Scientist: The target is a type III effector protein from Candidatus Hamiltonella defensa.

Target sequence: MQEILNVLPLVTDIQLLKSSNTIEFILDNVQAQAKDYQHSVCVGLILCEEKILHDAIFKHMSLLFASLEEAQDYGLELRKKHWWLWCRADGDIGTNVEQMASILDQLLSFRHYLISLISNHSKN

Starting nanobody, numbered sequentially along the chain: EVQLVESGGGLVQPGRSLTLSCAASGFDIRSYQMGWYRQAPGKQRELVAAISYSRTYYADSVKGRFTISRDNAKNSIYLQMNSLRPEDTALYYCAARLFFMPYKYWGQGTQVTVSS

Backbone model:
Amino acid sequence: MQEILNVLPLVTDIQLLKSSNTIEFILDNVQAQAKDYQHSVCVGLILCEEKILHDAIFKHMSLLFASLEEAQDYGLELRKKHWWLWCRADGDIGTNVEQMASILDQLLSFRHYLISLISNHSKN
Amino acid sequence: EVQLVESGGGLVQPGRSLTLSCAASGFDIRSYQMGWYRQAPGKQRELVAAISYSRTYYADSVKGRFTISRDNAKNSIYLQMNSLRPEDTALYYCAARLFFMPYKYWGQGTQVTVSS
């Protein structure tokens, strides 16, 4: 997986955390992590500070994730006062440059969409 | 309201160039997969080029001749068409899609005609 990340144009600052199954990196100036499991890979991008997701916005986003059949592998995780957007994919992605590039591109696009939702709700 | 407005079509001689523009309103194009499609008379609409957050795609028939690009500040995409051929004659449409939704938004199209 680290080898696949090294050849991707928007990926920088790759660091392997020996104490965990985690690779840290920067994706288009966004903090990112990849976790390699036996039969799956999880890739996550930092989304926003905990306090920005008010109850109403969080409810809206939770319903969005529950209703998306094509995005069932997406989820939000609260970690150290920041929300993270995660995608889980089959283990083959850890050895497939094109699939990894496609998933990272979708994560960046989805993250940008969610940030727009957060901004629109803050006006209400 | 979502709106896509194409411009830049016209009549040109083979071997010449055109630039198509698509101005989007009602959404931020960075969140969308954006694309150019074309439909020649009697044929089905086909994908010509697409741009997502950081990736581009081209149909084999246009690779090396056409370039899709995006200007985030103008909320617009472009199609630079070089070395135009008569078979590039078609109505060209701008389209926008969220990757997790089954439907696309379409512009009205701009005509490109390549003939002597």

Colleague: All structures and binding effects here come from computed models of the complex, not from measurements.

Scientist: Does swapping the binder's phenylalanine 99 to threonine, in CDR3, outperform the starting design?

Colleague: No, it is predicted to underperform. Losing a large aromatic surface may matter, but neither design has a reliable placement on the target, so contacts cannot explain it. The start remains our template.

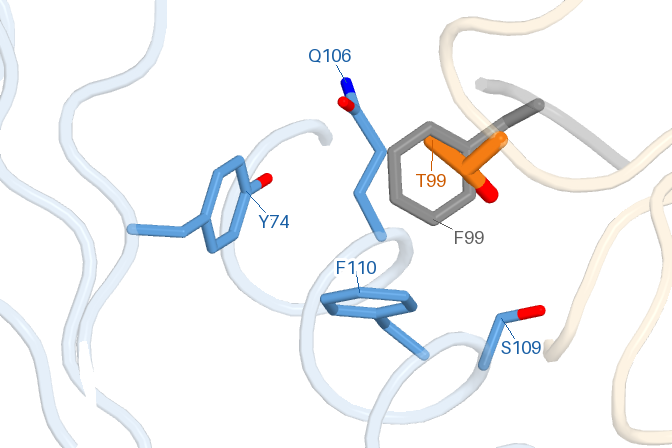
Phenylalanine 99 to threonine, with the old side chain gray, the new one orange, and target Tyr74, Gln106, Ser109 and Phe110 blue. Only one of the repeated predictions is pictured each time, with dashes for its possible hydrogen bonds; only those that persist from model to model count as bonds in the text.

Scientist: I need a binder at least as good as the template. Does phenylalanine 99 to asparagine clear that bar?

Colleague: No, it falls short in the prediction, again without a settled pose. Both smaller, polar replacements do worse, suggesting a preference for hydrophobic bulk here.

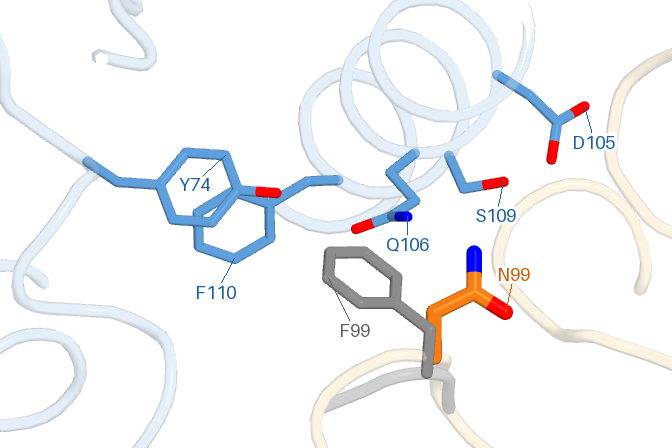
Phenylalanine 99 to asparagine, with target Tyr74, Gln106 and Phe110.

Scientist: What is the predicted effect of arginine 55 to glycine, in CDR2?

Colleague: Negative. The swap removes a positive charge and loosens the backbone, but the docking is too uncertain to say which matters.

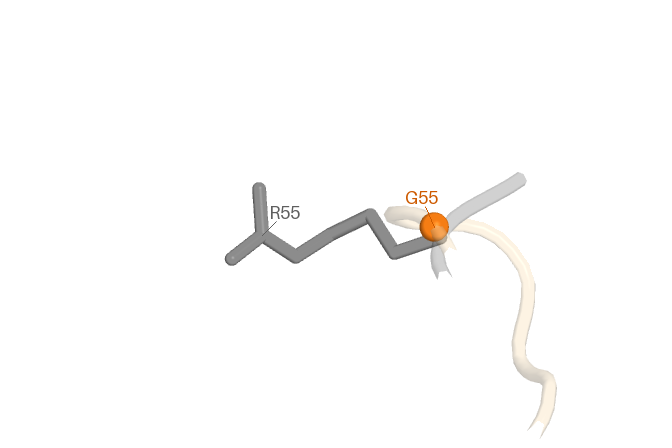
Arginine 55 to glycine, with the old binder laid onto the new pose and no target residue close enough to draw.

Scientist: Does serine 54 to aspartate, next door, beat the template?

Colleague: No, its modelled binding is worse. A small hydroxyl gives way to a negative charge, with no trustworthy contacts to explain the cost.

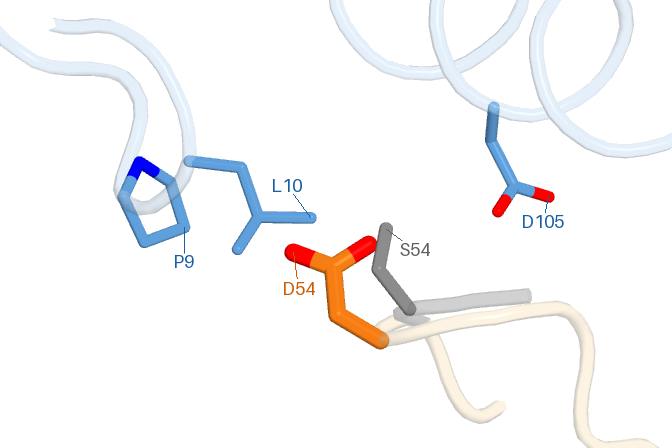
Serine 54 to aspartate, with target Pro9, Leu10 and Asp105.

Scientist: Is serine 31 to leucine, in CDR1, at least as good as the template?

Colleague: No, it is predicted to fall short. Adding hydrophobic bulk here leaves the binder's placement unresolved.

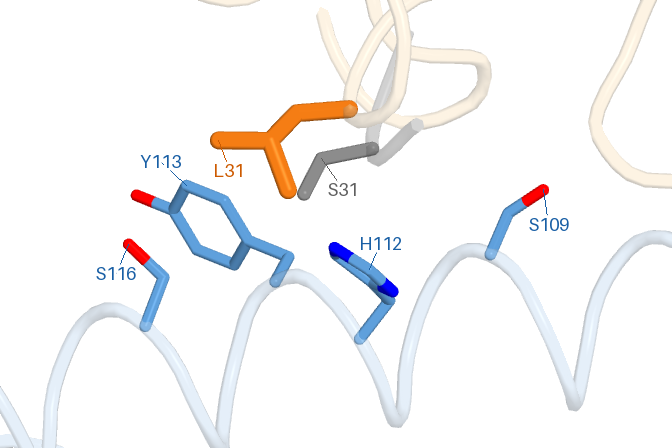
Serine 31 to leucine, with target Ser109, His112, Tyr113 and Ser116.

Scientist: What effect does serine 52 to tyrosine, in CDR2, have on binding?

Colleague: A negative one, as computed. A large ring might crowd the loop, though without a dependable pose that is a guess.

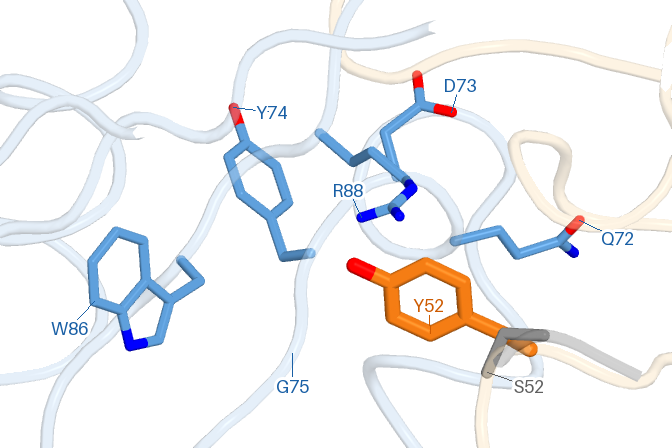
Serine 52 to tyrosine, with the old binder laid onto the new pose near target Asp73, Tyr74, Trp86 and Arg88.

Scientist: Does leucine 98 to isoleucine, in CDR3, outperform the template?

Colleague: No, it is expected to underperform. Only the side chain's branching changes, so shape may matter, but both poses are uncertain.

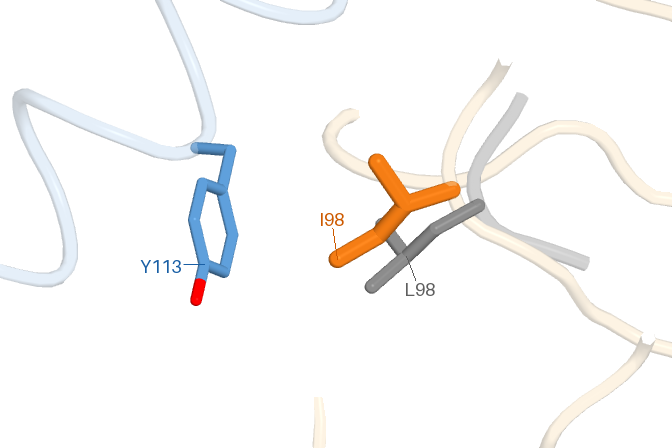
Leucine 98 to isoleucine, with target Tyr113.

Scientist: Does arginine 30 to isoleucine, in CDR1, clear the template's bar?

Colleague: Yes, and its predicted binding surpasses it. The previously unsettled binder now takes a well-defined position, with its Ile30 against His112 on a target helix. A compact hydrophobic group plausibly suits that ring better than a long, flexible, charged one. This mutant becomes the template.

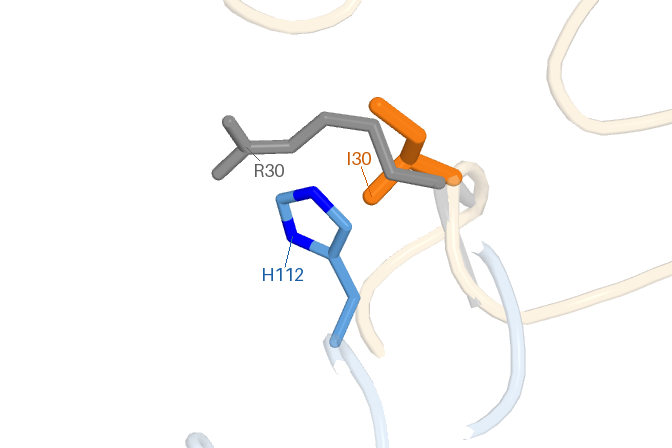
Arginine 30 to isoleucine, with target His112.

Scientist: On that template, what is the effect of serine 31 to lysine?

Colleague: Strongly negative in the prediction. The binder's Ser31 nestles against target Tyr113 and hydrogen-bonds to its backbone. With lysine, the defined pose disappears, probably because a long side chain cannot reproduce that close fit.

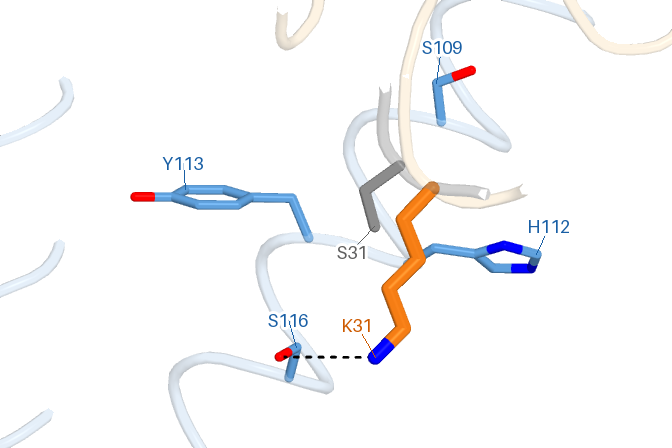
Serine 31 to lysine, with target Ser109, His112, Tyr113 and Ser116.

Scientist: Does leucine 98 to aspartate bind better than the template?

Colleague: No, it is predicted to do far worse. The binder's Leu98 also rests on target Tyr113, while the mutant has no reliable placement. Burying a carboxylate against that ring would likely be costly.

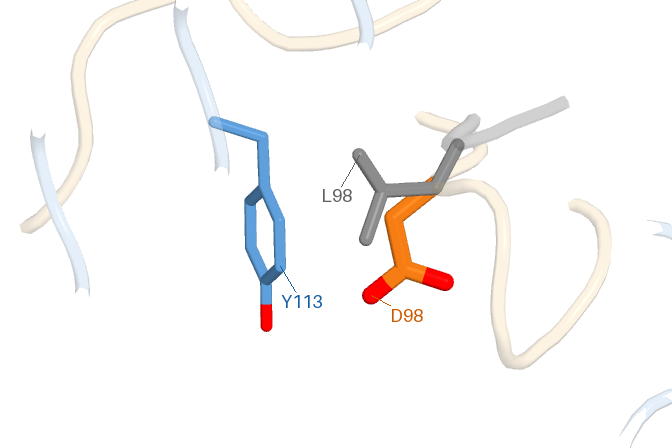
Leucine 98 to aspartate, with target Tyr113.

Scientist: Does leucine 98 to valine at least match the template?

Colleague: No, it falls far short in the model, and the docking becomes uncertain. Valine is hydrophobic, but shorter and branched nearer the backbone. Together with isoleucine and aspartate, it suggests that meeting target Tyr113 takes leucine's shape as well as its greasiness.

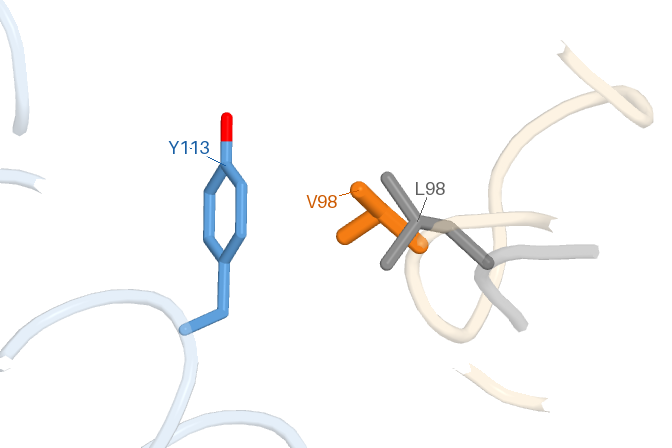
Leucine 98 to valine, with target Tyr113.

Scientist: What does serine 31 to leucine do to binding now that Ile30 is present?

Colleague: The computed effect is strongly negative. Leucine lacks the hydroxyl that bonds to the backbone of target Tyr113, and no convincing pose remains. As with lysine, the space may be too tight for a larger residue.

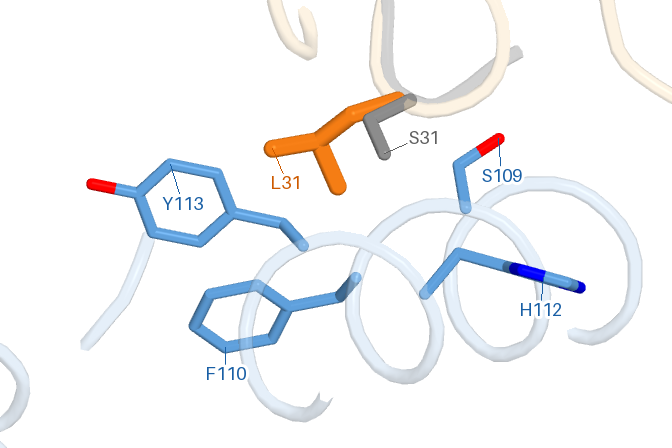
Serine 31 to leucine, with the mutant laid onto the earlier design's pose near target Ser109, Phe110, His112 and Tyr113.

Scientist: Does arginine 55 to asparagine outperform the template?

Colleague: No, it is predicted to underperform badly. The binder's Arg55 forms a salt bridge with target Glu98 and lies along Ala101 and Asp105 on the helix. Asparagine has neither the charge nor the reach, which may be why the mutant finds no clear position.

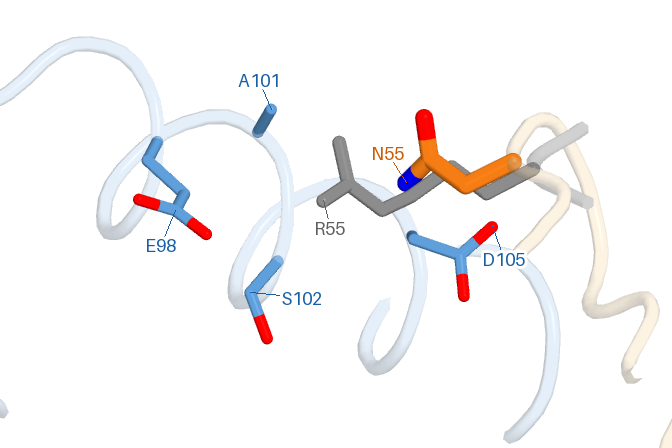
Arginine 55 to asparagine, with target Glu98, Ala101, Ser102 and Asp105.

Scientist: Does arginine 55 to tyrosine clear the bar?

Colleague: No, its modelled binding falls far short, and its placement is unreliable. Tyrosine offers bulk but cannot replace the salt bridge to target Glu98. Glycine, asparagine and tyrosine all lose, pointing to a need for length and positive charge together.

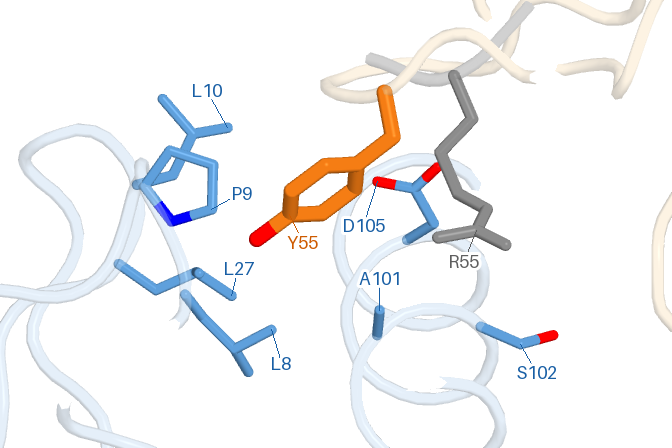
Arginine 55 to tyrosine, with target Leu10, Ala101, Ser102 and Asp105.

Scientist: What is the predicted effect of phenylalanine 100 to glutamine, in CDR3?

Colleague: Positive. The binder's Phe100 sits against target Leu68, Glu70, Phe110 and Tyr113. Gln100 instead leans on target Tyr74, hydrogen-bonds to Gln106, and makes a backbone-to-backbone hydrogen bond with Glu69.

Contacts also appear elsewhere. Binder Arg97 forms a salt bridge with target Glu69, binder Tyr53 meets target Asp105, and the backbone of binder Ile30 bonds to target Ser109. A slimmer, polar side chain seems to let the loops settle differently, trading aromatic packing for directed bonds. The template now carries Ile30 and Gln100.

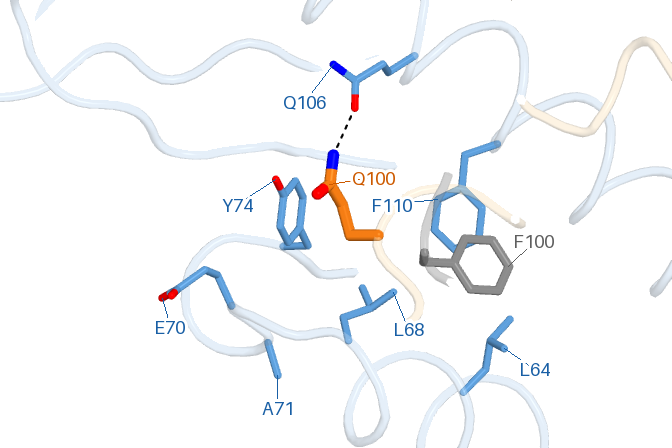
Phenylalanine 100 to glutamine, with target Leu68, Glu70, Tyr74, Gln106 and Phe110.

Scientist: Does tyrosine 57 to asparagine, in CDR2, outperform that template?

Colleague: Yes, it is predicted to. Neither residue touches the target consistently, so the contacts do not explain the gain. Asn57 joins the template.

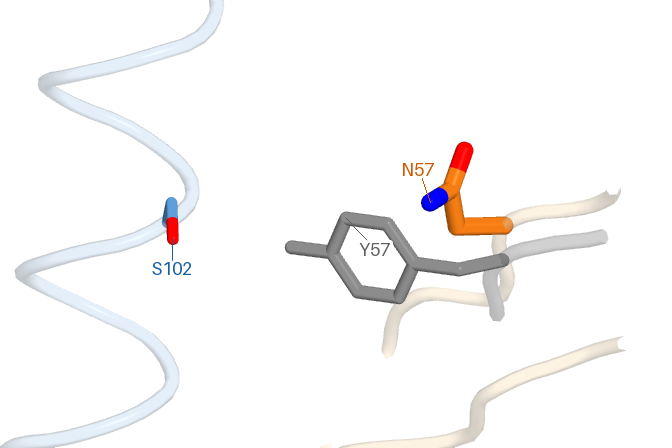
Tyrosine 57 to asparagine, with target Ser102.

Scientist: Is serine 54 to asparagine at least as good as the updated template?

Colleague: No, it is expected to fall short. The binder's Ser54 touches target Leu10 and hydrogen-bonds to target Asp105 through both its side chain and its backbone. Asn54 keeps only the Leu10 contact, and binder Ser52 and Tyr53 lose their hydrogen bonds to Asp105 too. Since aspartate also does worse here, serine's small size probably lets the loop close around that carboxylate. Ser54 stays.

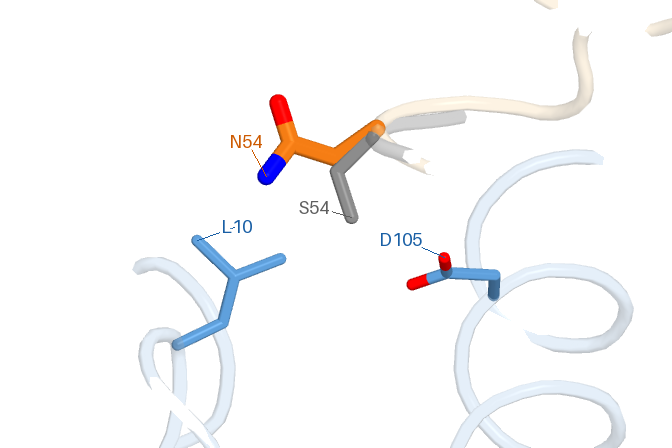
Serine 54 to asparagine, with target Leu10 and Asp105.

Scientist: Which design is best overall?

Colleague: The one combining arginine 30 to isoleucine, phenylalanine 100 to glutamine and tyrosine 57 to asparagine. Its predicted binding is far better than the start's, and its interface is modelled with confidence.

Final sequence: EVQLVESGGGLVQPGRSLTLSCAASGFDIISYQMGWYRQAPGKQRELVAAISYSRTNYADSVKGRFTISRDNAKNSIYLQMNSLRPEDTALYYCAARLFQMPYKYWGQGTQVTVSS

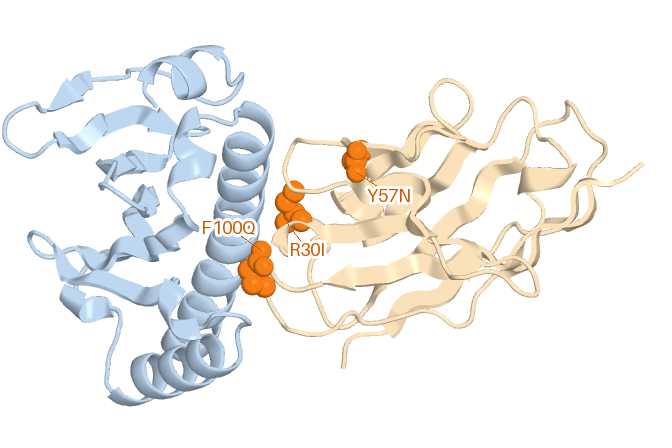
The whole final complex, with the target pale blue, the binder pale orange and the side chains that differ from the start as orange spheres.

Scientist: So what does this target want from a binder?

Colleague: The predictions favor a close fit along the target's helical stretch from Glu98 to Tyr113. In CDR1, that means isoleucine over arginine at 30, and a small serine at 31 to bond with the backbone of target Tyr113.

In CDR2, they favor surrounding target Asp105 with hydrogen bonds from the Ser52 and Ser54 hydroxyls and the loop's backbone. Binder Tyr53 adds packing against target Leu10 and Leu108 and a hydrogen bond to Asp28, while the binder's long, positive Arg55 reaches target Glu98. Asparagine is preferred to tyrosine at 57, for unclear reasons.

In CDR3, they favor a mixture. Binder Leu98 covers target Tyr113, binder Phe99 sits among target Leu68, Tyr74, Leu107 and Phe110, and binder Met101 meets target Leu64 and Leu68. Beside these hydrophobic residues, binder Arg97 and Gln100 make polar links to target Glu69, with the glutamine also bonding to target Gln106.

The predictions argue against enlarging the binder's serines at 31, 52 and 54, removing the charge at 55, reshaping or charging Leu98, or putting a small polar residue at 99.